Engineer: What surface of the target does the binder cover?

Analyst: The target is a YdhG-like domain-containing protein from Alcaligenaceae, possibly one domain of it. The helical minibinder lies across several strands, a short helix and neighbouring loops rich in acidic residues. All structures and outcomes here are computed, so every statement about binding is a prediction, not a measurement.

Engineer: The target sequence is: MNQQDYQAALRRVLDAHTADALLTLQGLFPRLPEKAREIQFGIFPDQDGEGTFSIVIGLDGPDLYVLNKAIDGYRHLFDVVHGEEGVSPKVPLFGREPGFCVQDVIADTAADWLEALWEQGGRAVSPLPACIYADEEYGTTTPRSLAADAAR

The starting binder, our initial lead, is: SFAREFIRRLRNIVERILRYIAREKINNEIAKRRARRLEFLLEKIIENGERGGDKIARILYRKYLRQFFELLQKIIRLLRRVRRERRRR

Co-folded model of the target and the binder:
């Protein structure tokens, strides 16, 4: 599988999750504490490059523990989970390095999807700006800033 | 149980780090991102620990636990360095 085919397959899996992710965002916005300053979309690729990853929402501001606790239940935007029948959702997996950095492709593809998600359900209604970042500085196009038209 | 108590101790470690960053008003982005990763690793440890008996879960549990403690050492060293720099100022 080449990088272009991998990116397309991965984006298709993320796109299929868009409706659920929008529901998570809709539930998130009314729970944002007054002291929160920024929504942070964290992309966490598996560090061994196997192809699994998570997208986890955090809040920046004066007390990260308290801020993140306020949004319990709305933090996991996307999560590839190992089960008895393999991974779910089914993303491509790698046992050996495929000739490209798997984690970079995950980060850049997820960031593209998150920008689209934000344009669809975040930009017009969010009381806070957001950013997209990837763990361990993975990605060639991250971090990214996401403006909010209604920012308080 | 020993497993539940061990997990509780890991939760306390993550909480102390996050609260320390807040209390000391640390704005170092690397420290904050590593603390979030530590939080993430804890969730993966719990998820795979609850699936005891499953061979894949045991492998993932051990992998995430190793990564957790490796990251914890990096976080502690970084926070000590940040503290030293602030004292010199």
């Amino acid at each position: 599988m080449n990088q272009q085919d991998y990116q397309a397959a991965l984006r298709r899996v993320l796109d299929a999750h868009t409706a659920d992710a929008l529901l998570t965002l809709q539930g998130l916005f009314p729970r944002l504490p007054e002291k929160a300053r920024e929504i942070q979309f964290g992309i966490f690729p598996d560090q061994d490059g196997e192809g699994t990853f998570s997208i986890v929402i955090g809040l920046d501001g004066p007390d990260l523990y308290v801020l993140n606790k306020a949004i319990d239940g709305y933090r996991h935007l996307f999560d590839v989970v190992h089960g008895e029948e393999g991974v779910s959702p089914k993303v491509p997996l790698f046992g050996r390095e495929p000739g490209f950095c798997v984690q970079d492709v995950i980060a850049d593809t997820a960031a593209d999807w998150l920008e689209a998600l934000w344009e669809q359900g975040g930009r017009a209604v969010s009381p806070l700006p957001a950013c997209i970042y990837a763990d361990e500085e993975y990605g060639t196009t991250t971090p990214r800033s996401l403006a909010a038209d209604a920012a308080r | 149980s020993f497993a539940r108590e061990f997990i509780r101790r890991l939760r306390n470690i993550v909480e102390r780090i996050l609260r320390y960053i807040a209390r000391e008003k640390i704005n170092n982005e690397i420290a904050k991102r590593r603390a979030r990763r530590l939080e993430f690793l804890l969730e993966k440890i719990i998820e795979n620990g609850e699936r005891g008996g499953d061979k894949i879960a045991r492998i993932l549990y051990r992998k995430y636990l190793r990564q957790f403690f490796e990251l914890l050492q990096k976080i502690i060293r970084l926070l000590r360095r940040v503290r030293r720099e602030r004292r010199r100022r």

How does K63A+Q67Y, in the third helix, fare?

Analyst: It comes out far behind in the prediction. The binder's Lys63 originally forms salt bridges with target Asp46 and Asp48, while its Gln67 grazes target Gln47. The candidate has no reliable pose, and neither substitution can be blamed individually.

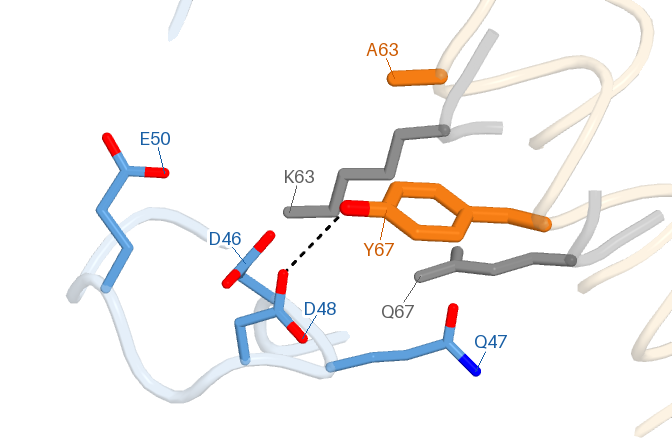
K63A+Q67Y near target Asp46, Gln47 and Asp48, with old side chains gray, new ones orange and target residues blue. In every panel, a dashed line is a polar contact in that particular model; the discussion ignores those that don't recur across predictions.

Engineer: What about E15S in the first helix?

Analyst: It is predicted to be deleterious. Glutamate rests against the target's Tyr65, which serine hardly reaches, so lost packing is a plausible cause.

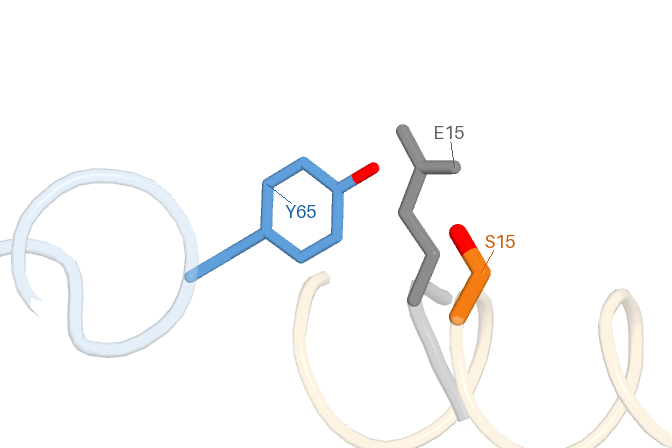
E15S beside target Tyr65.

Engineer: And K44H in the second helix?

Analyst: This candidate comes out behind in the prediction. Lysine's salt bridge to target Asp79 gives way to a glancing contact with target Ser54. Elsewhere, the binder's Arg19 and Arg37 each lose a salt bridge, though other pairings form.

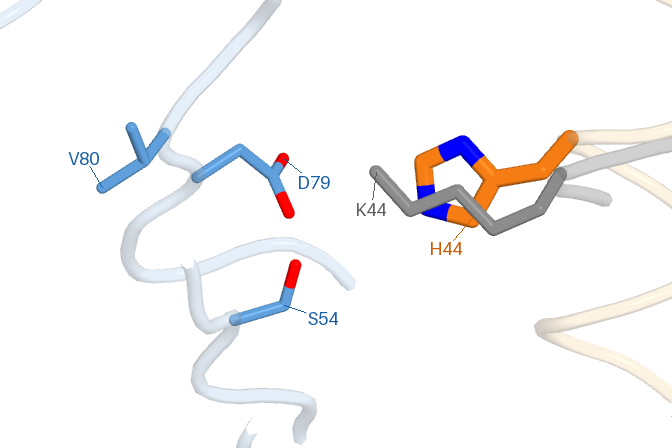
K44H with target Ser54 and Asp79.

Engineer: What does K44V do at that position?

Analyst: It is predicted to be neutral, so the current lead stays. Valine also gives up target Asp79 and finds no lasting partner. Losing that bridge therefore seems insufficient to explain histidine's setback.

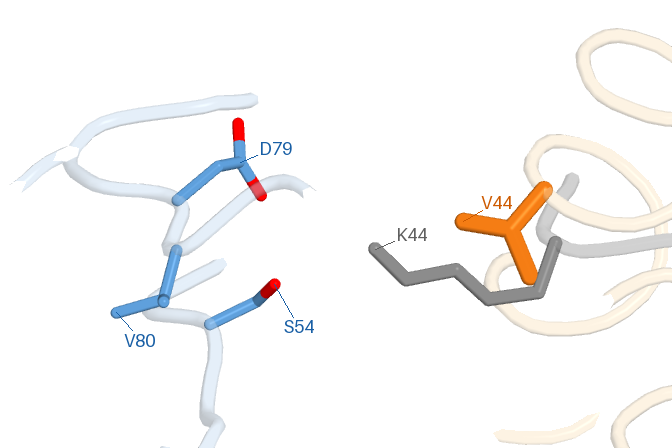
K44V with target Ser54 and Asp79.

Engineer: How does E39Y, in the same helix, compare?

Analyst: The prediction puts it level, and it is not kept. Glutamate pairs with the target's Arg75 by charge, whereas tyrosine lies against it, apparently an even trade.

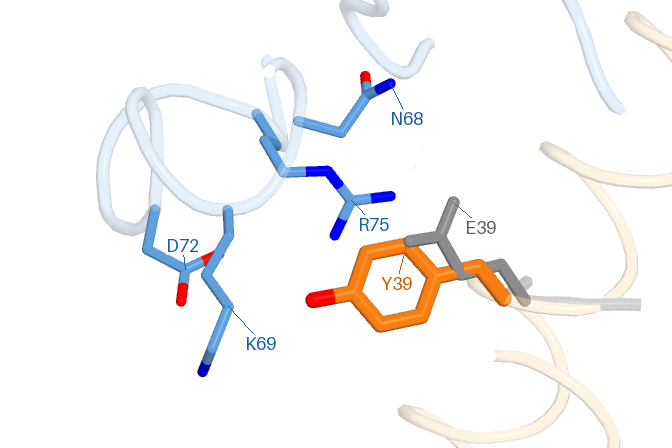
E39Y near target Asn68 and Arg75.

Engineer: Back in the first helix, what about E15V?

Analyst: Neutral in the prediction, so glutamate stays. Valine preserves the packing on target Tyr65. Together with the serine result, this suggests that covering the ring matters more than charge.

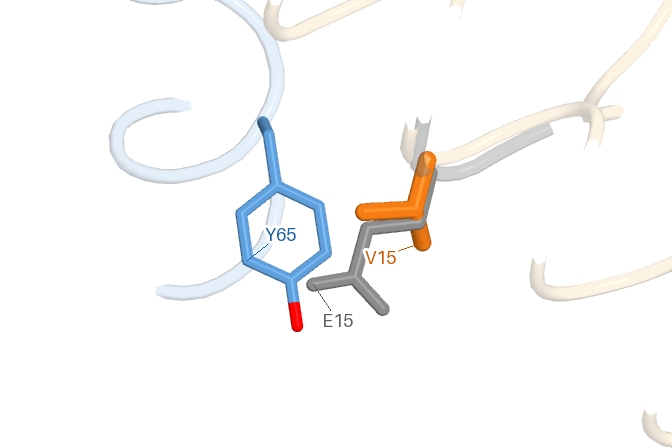
E15V beside target Tyr65.

Engineer: What happens with R36Y in the second helix?

Analyst: It comes out even in the prediction and is not adopted. Tyrosine keeps arginine's hydrogen bond to the backbone of target Leu59 and loses the one to target Gln40. New packing on target Leu64 may compensate.

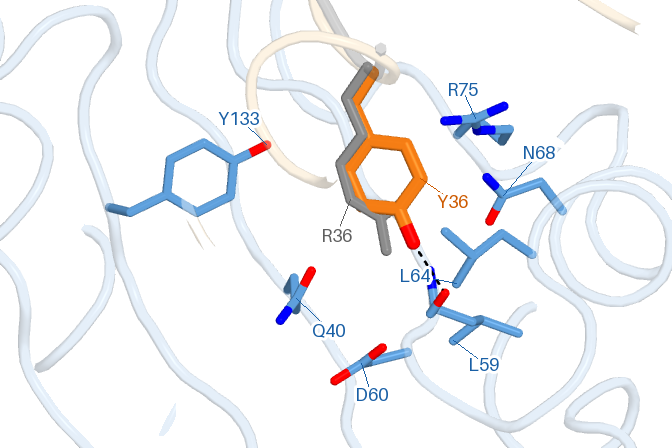
R36Y among target Gln40, Leu59 and Leu64.

Engineer: And Y64F in the third helix?

Analyst: That is predicted to be neutral, leaving the current lead unchanged. Tyrosine only brushes target Asp46, and phenylalanine makes no persistent contact, so the hydroxyl seems to contribute little.

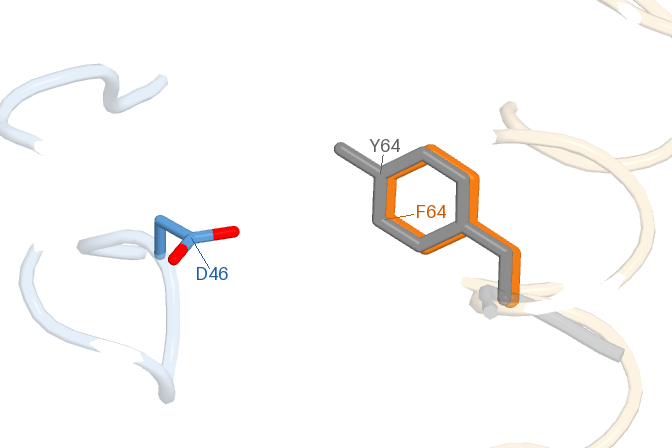
Y64F near target Asp46.

Engineer: How about R33I+E39D, both in the second helix?

Analyst: The pair is predicted to be strongly deleterious. Isoleucine keeps arginine's packing on target Tyr133 and adds target Phe44, while aspartate retains the bridge to target Arg75. Some contacts shift elsewhere, but those at the substituted positions do not explain the drop or single out either substitution.

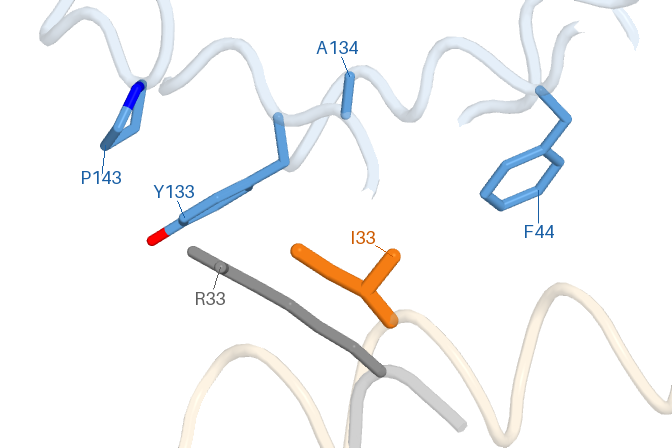
R33I, from R33I+E39D, near target Phe44 and Tyr133.

Engineer: What does N48Y do, further along that helix?

Analyst: It comes out ahead in the prediction and becomes the current lead. Asparagine has no stable partner, but tyrosine packs against the target's His82 and hydrogen-bonds to its backbone. The longer aromatic side chain probably helps by reaching a loop that asparagine cannot hold.

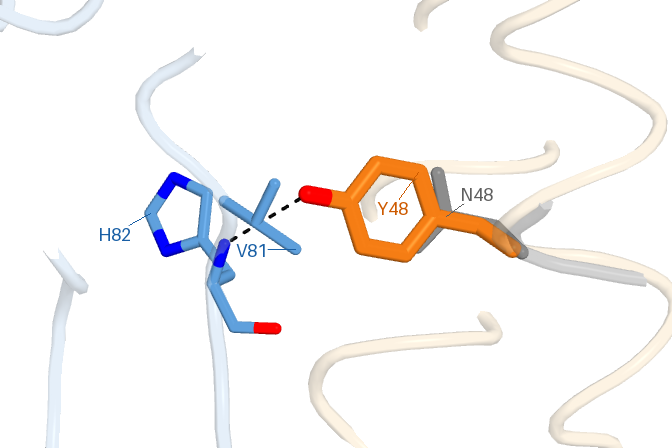
N48Y beside target Val81 and His82.

Engineer: With Tyr48 in the binder, how does L60R in the third helix fare?

Analyst: It is predicted to be neutral and is not carried forward. Arginine keeps leucine's contact with target His82 and adds a salt bridge to target Glu50. The cost of taking those charges out of water may cancel the gain.

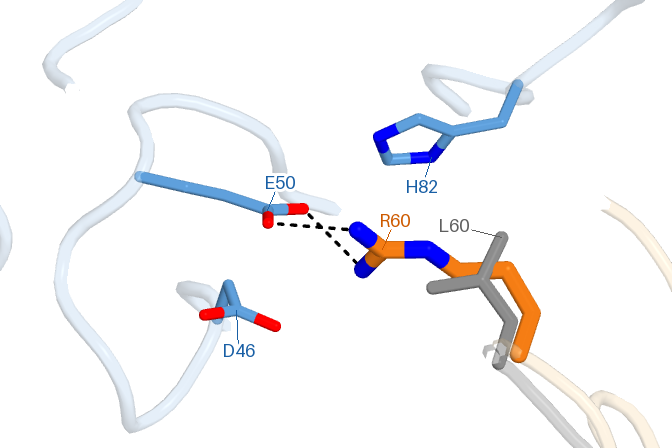
L60R with target Glu50 and His82.

Engineer: And R51M in the second helix?

Analyst: The prediction places it far behind. Arginine hydrogen-bonds to the backbone of target His82, whereas methionine has no side-chain donor and scarcely meets that residue. This suggests the bond is an important anchor.

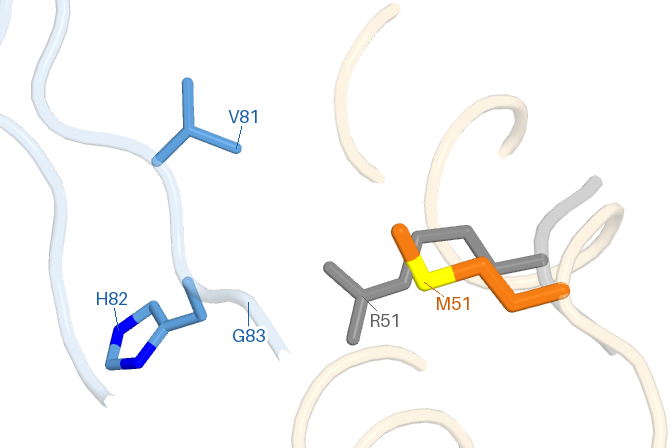
R51M near target Val81, His82 and Gly83.

Engineer: What about R33I by itself?

Analyst: It is predicted to be strongly deleterious, so it could account for the earlier pair's loss without E39D. Both side chains pack on target Tyr133, leaving the cause unclear. Arginine's charge may suit the acidic surroundings, but that is an inference.

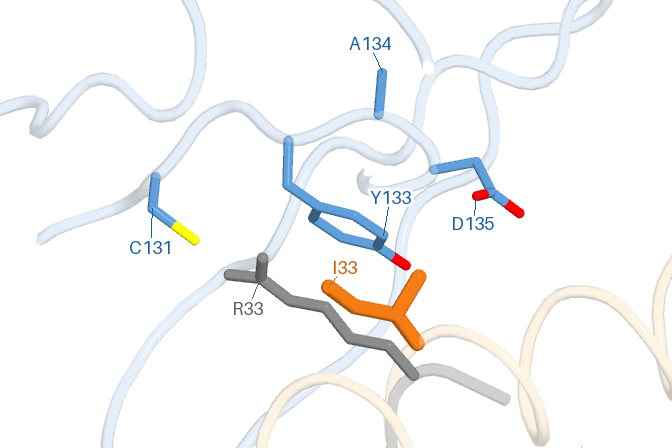
R33I near target Tyr133 and Asp135.

Engineer: How does R36F compare?

Analyst: It is predicted to be beneficial and joins N48Y in the current lead. Arginine's polar links to target Gln40, Leu59 and Asp60 disappear. Phenylalanine instead settles onto target Phe44, Val56, Ile57, Gly58 and Tyr133, and burying that largely nonpolar patch likely outweighs the loss. Tyrosine, in the earlier background, sits differently, perhaps because its hydroxyl favors a polar partner.

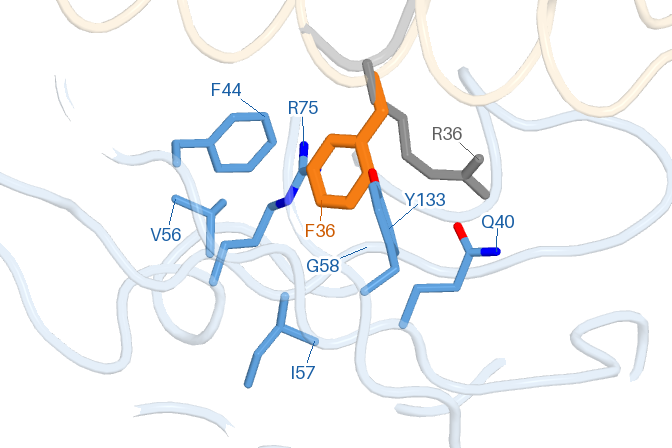
R36F among target Phe44, Val56, Ile57, Gly58 and Tyr133.

Engineer: One helical turn along, what does F40H do?

Analyst: It comes out level in the prediction, so phenylalanine stays. Histidine preserves the packing on target Phe44, Ser54 and Val56 and adds a hydrogen bond to that serine. The binder's Phe36 loses part of its packing, which may offset the new bond.

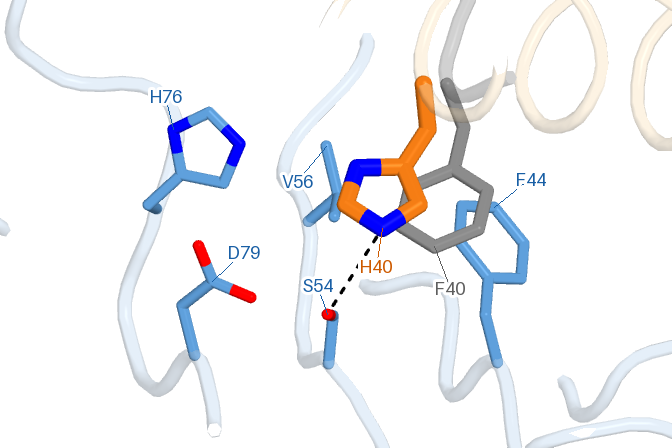
F40H with target Phe44, Ser54 and Val56.

Engineer: And L18F in the first helix?

Analyst: This substitution is predicted to be neutral and is not kept. Either side chain lies against target Leu64 and Tyr65, so leucine seems to supply enough bulk already.

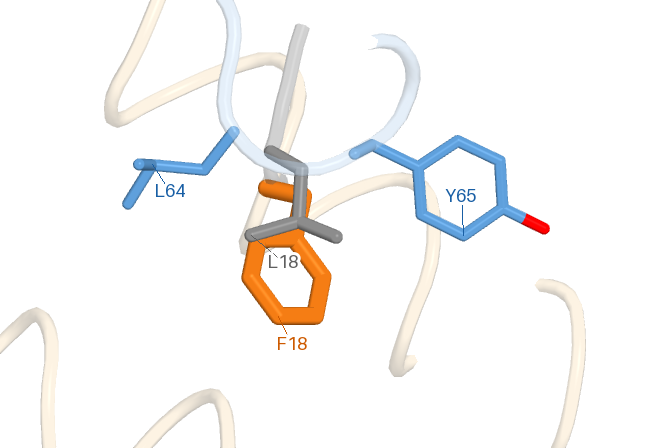
L18F beside target Leu64 and Tyr65.

Engineer: What about I21M+N27E, in the first helix and the loop after it?

Analyst: The candidate comes out ahead in the prediction, and both substitutions enter the current lead. Position 21 has no lasting target contact before or after. Glutamate, unlike the asparagine it replaces, forms a salt bridge with the target's Arg37, despite lying near the like charge of target Asp60. The binder's Glu29 is no longer close to that aspartate, and its Arg33 gains a hydrogen bond to target Gln40. These changes may help, but neither substitution is tested alone.

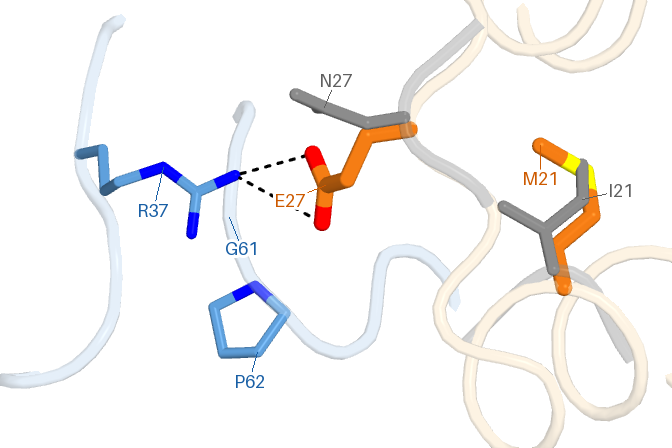
I21M+N27E with target Arg37, Gly61 and Pro62.

Engineer: How does F40H fare in this background?

Analyst: Here it is predicted to be deleterious and is dropped. Histidine still packs on target Phe44 and Val56, but loses phenylalanine's contact with target Ser54 and forms no hydrogen bond there. The binder's Phe36 again loses some packing, and its Arg33 releases target Gln40. Without a compensating bond, the more polar ring seems a poorer fit.

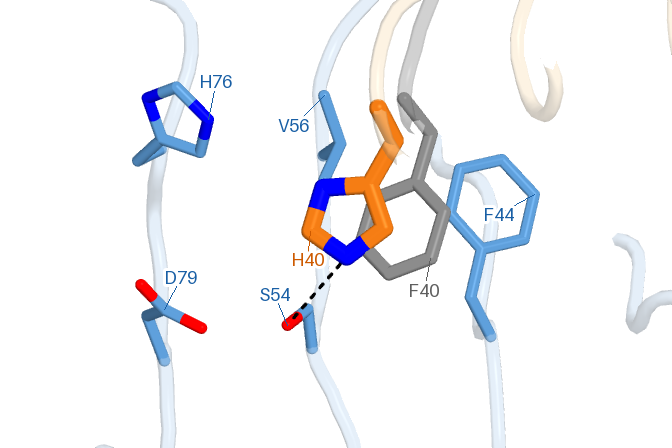
F40H near target Phe44, Ser54 and Val56.

Engineer: Which design is best overall?

Analyst: The one carrying I21M+N27E+R36F+N48Y, which comes out far ahead of the start in the prediction, with a confidently modelled interface. Its sequence is: SFAREFIRRLRNIVERILRYMAREKIENEIAKRRAFRLEFLLEKIIEYGERGGDKIARILYRKYLRQFFELLQKIIRLLRRVRRERRRR

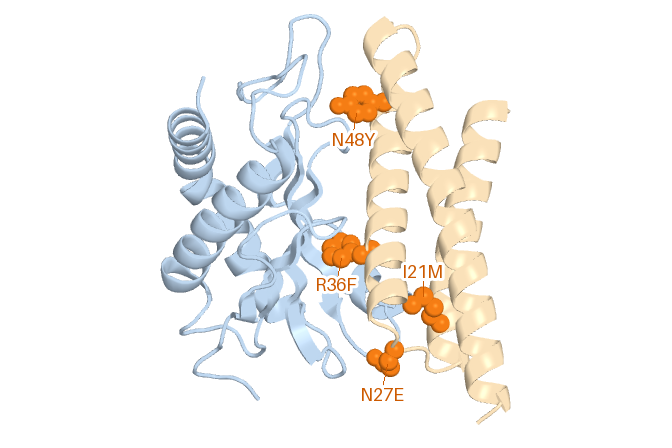
The final complex, with the target pale blue, the binder pale orange and side chains that differ from the start as orange spheres.

Engineer: So what does this target want from a binder?

Analyst: The predictions favor a nonpolar centre with polar anchors around it. Phenylalanines at binder positions 36 and 40 cover the strand surface around target Phe44 and Val56. The binder's Tyr48 and Arg51 hold the backbone of target His82, and its Arg33 meets target Gln40 and Tyr133. Binder positions 15 and 18 favor side chains large enough to pack on target Tyr65.

At the rim, the favored design pairs binder Lys63 with the loop holding target Asp46 and Asp48, and binder Glu27 with target Arg37, although neither pairing is isolated. Salt bridges are not automatically valuable: those at binder positions 39 and 44 can be given up without predicted cost, and adding one at 60 brings no gain.

The predictions argue against isoleucine at binder position 33, methionine at 51 and the K63A+Q67Y pair most strongly. They also disfavor serine at 15, histidine at 44 and, in the final background, histidine at 40.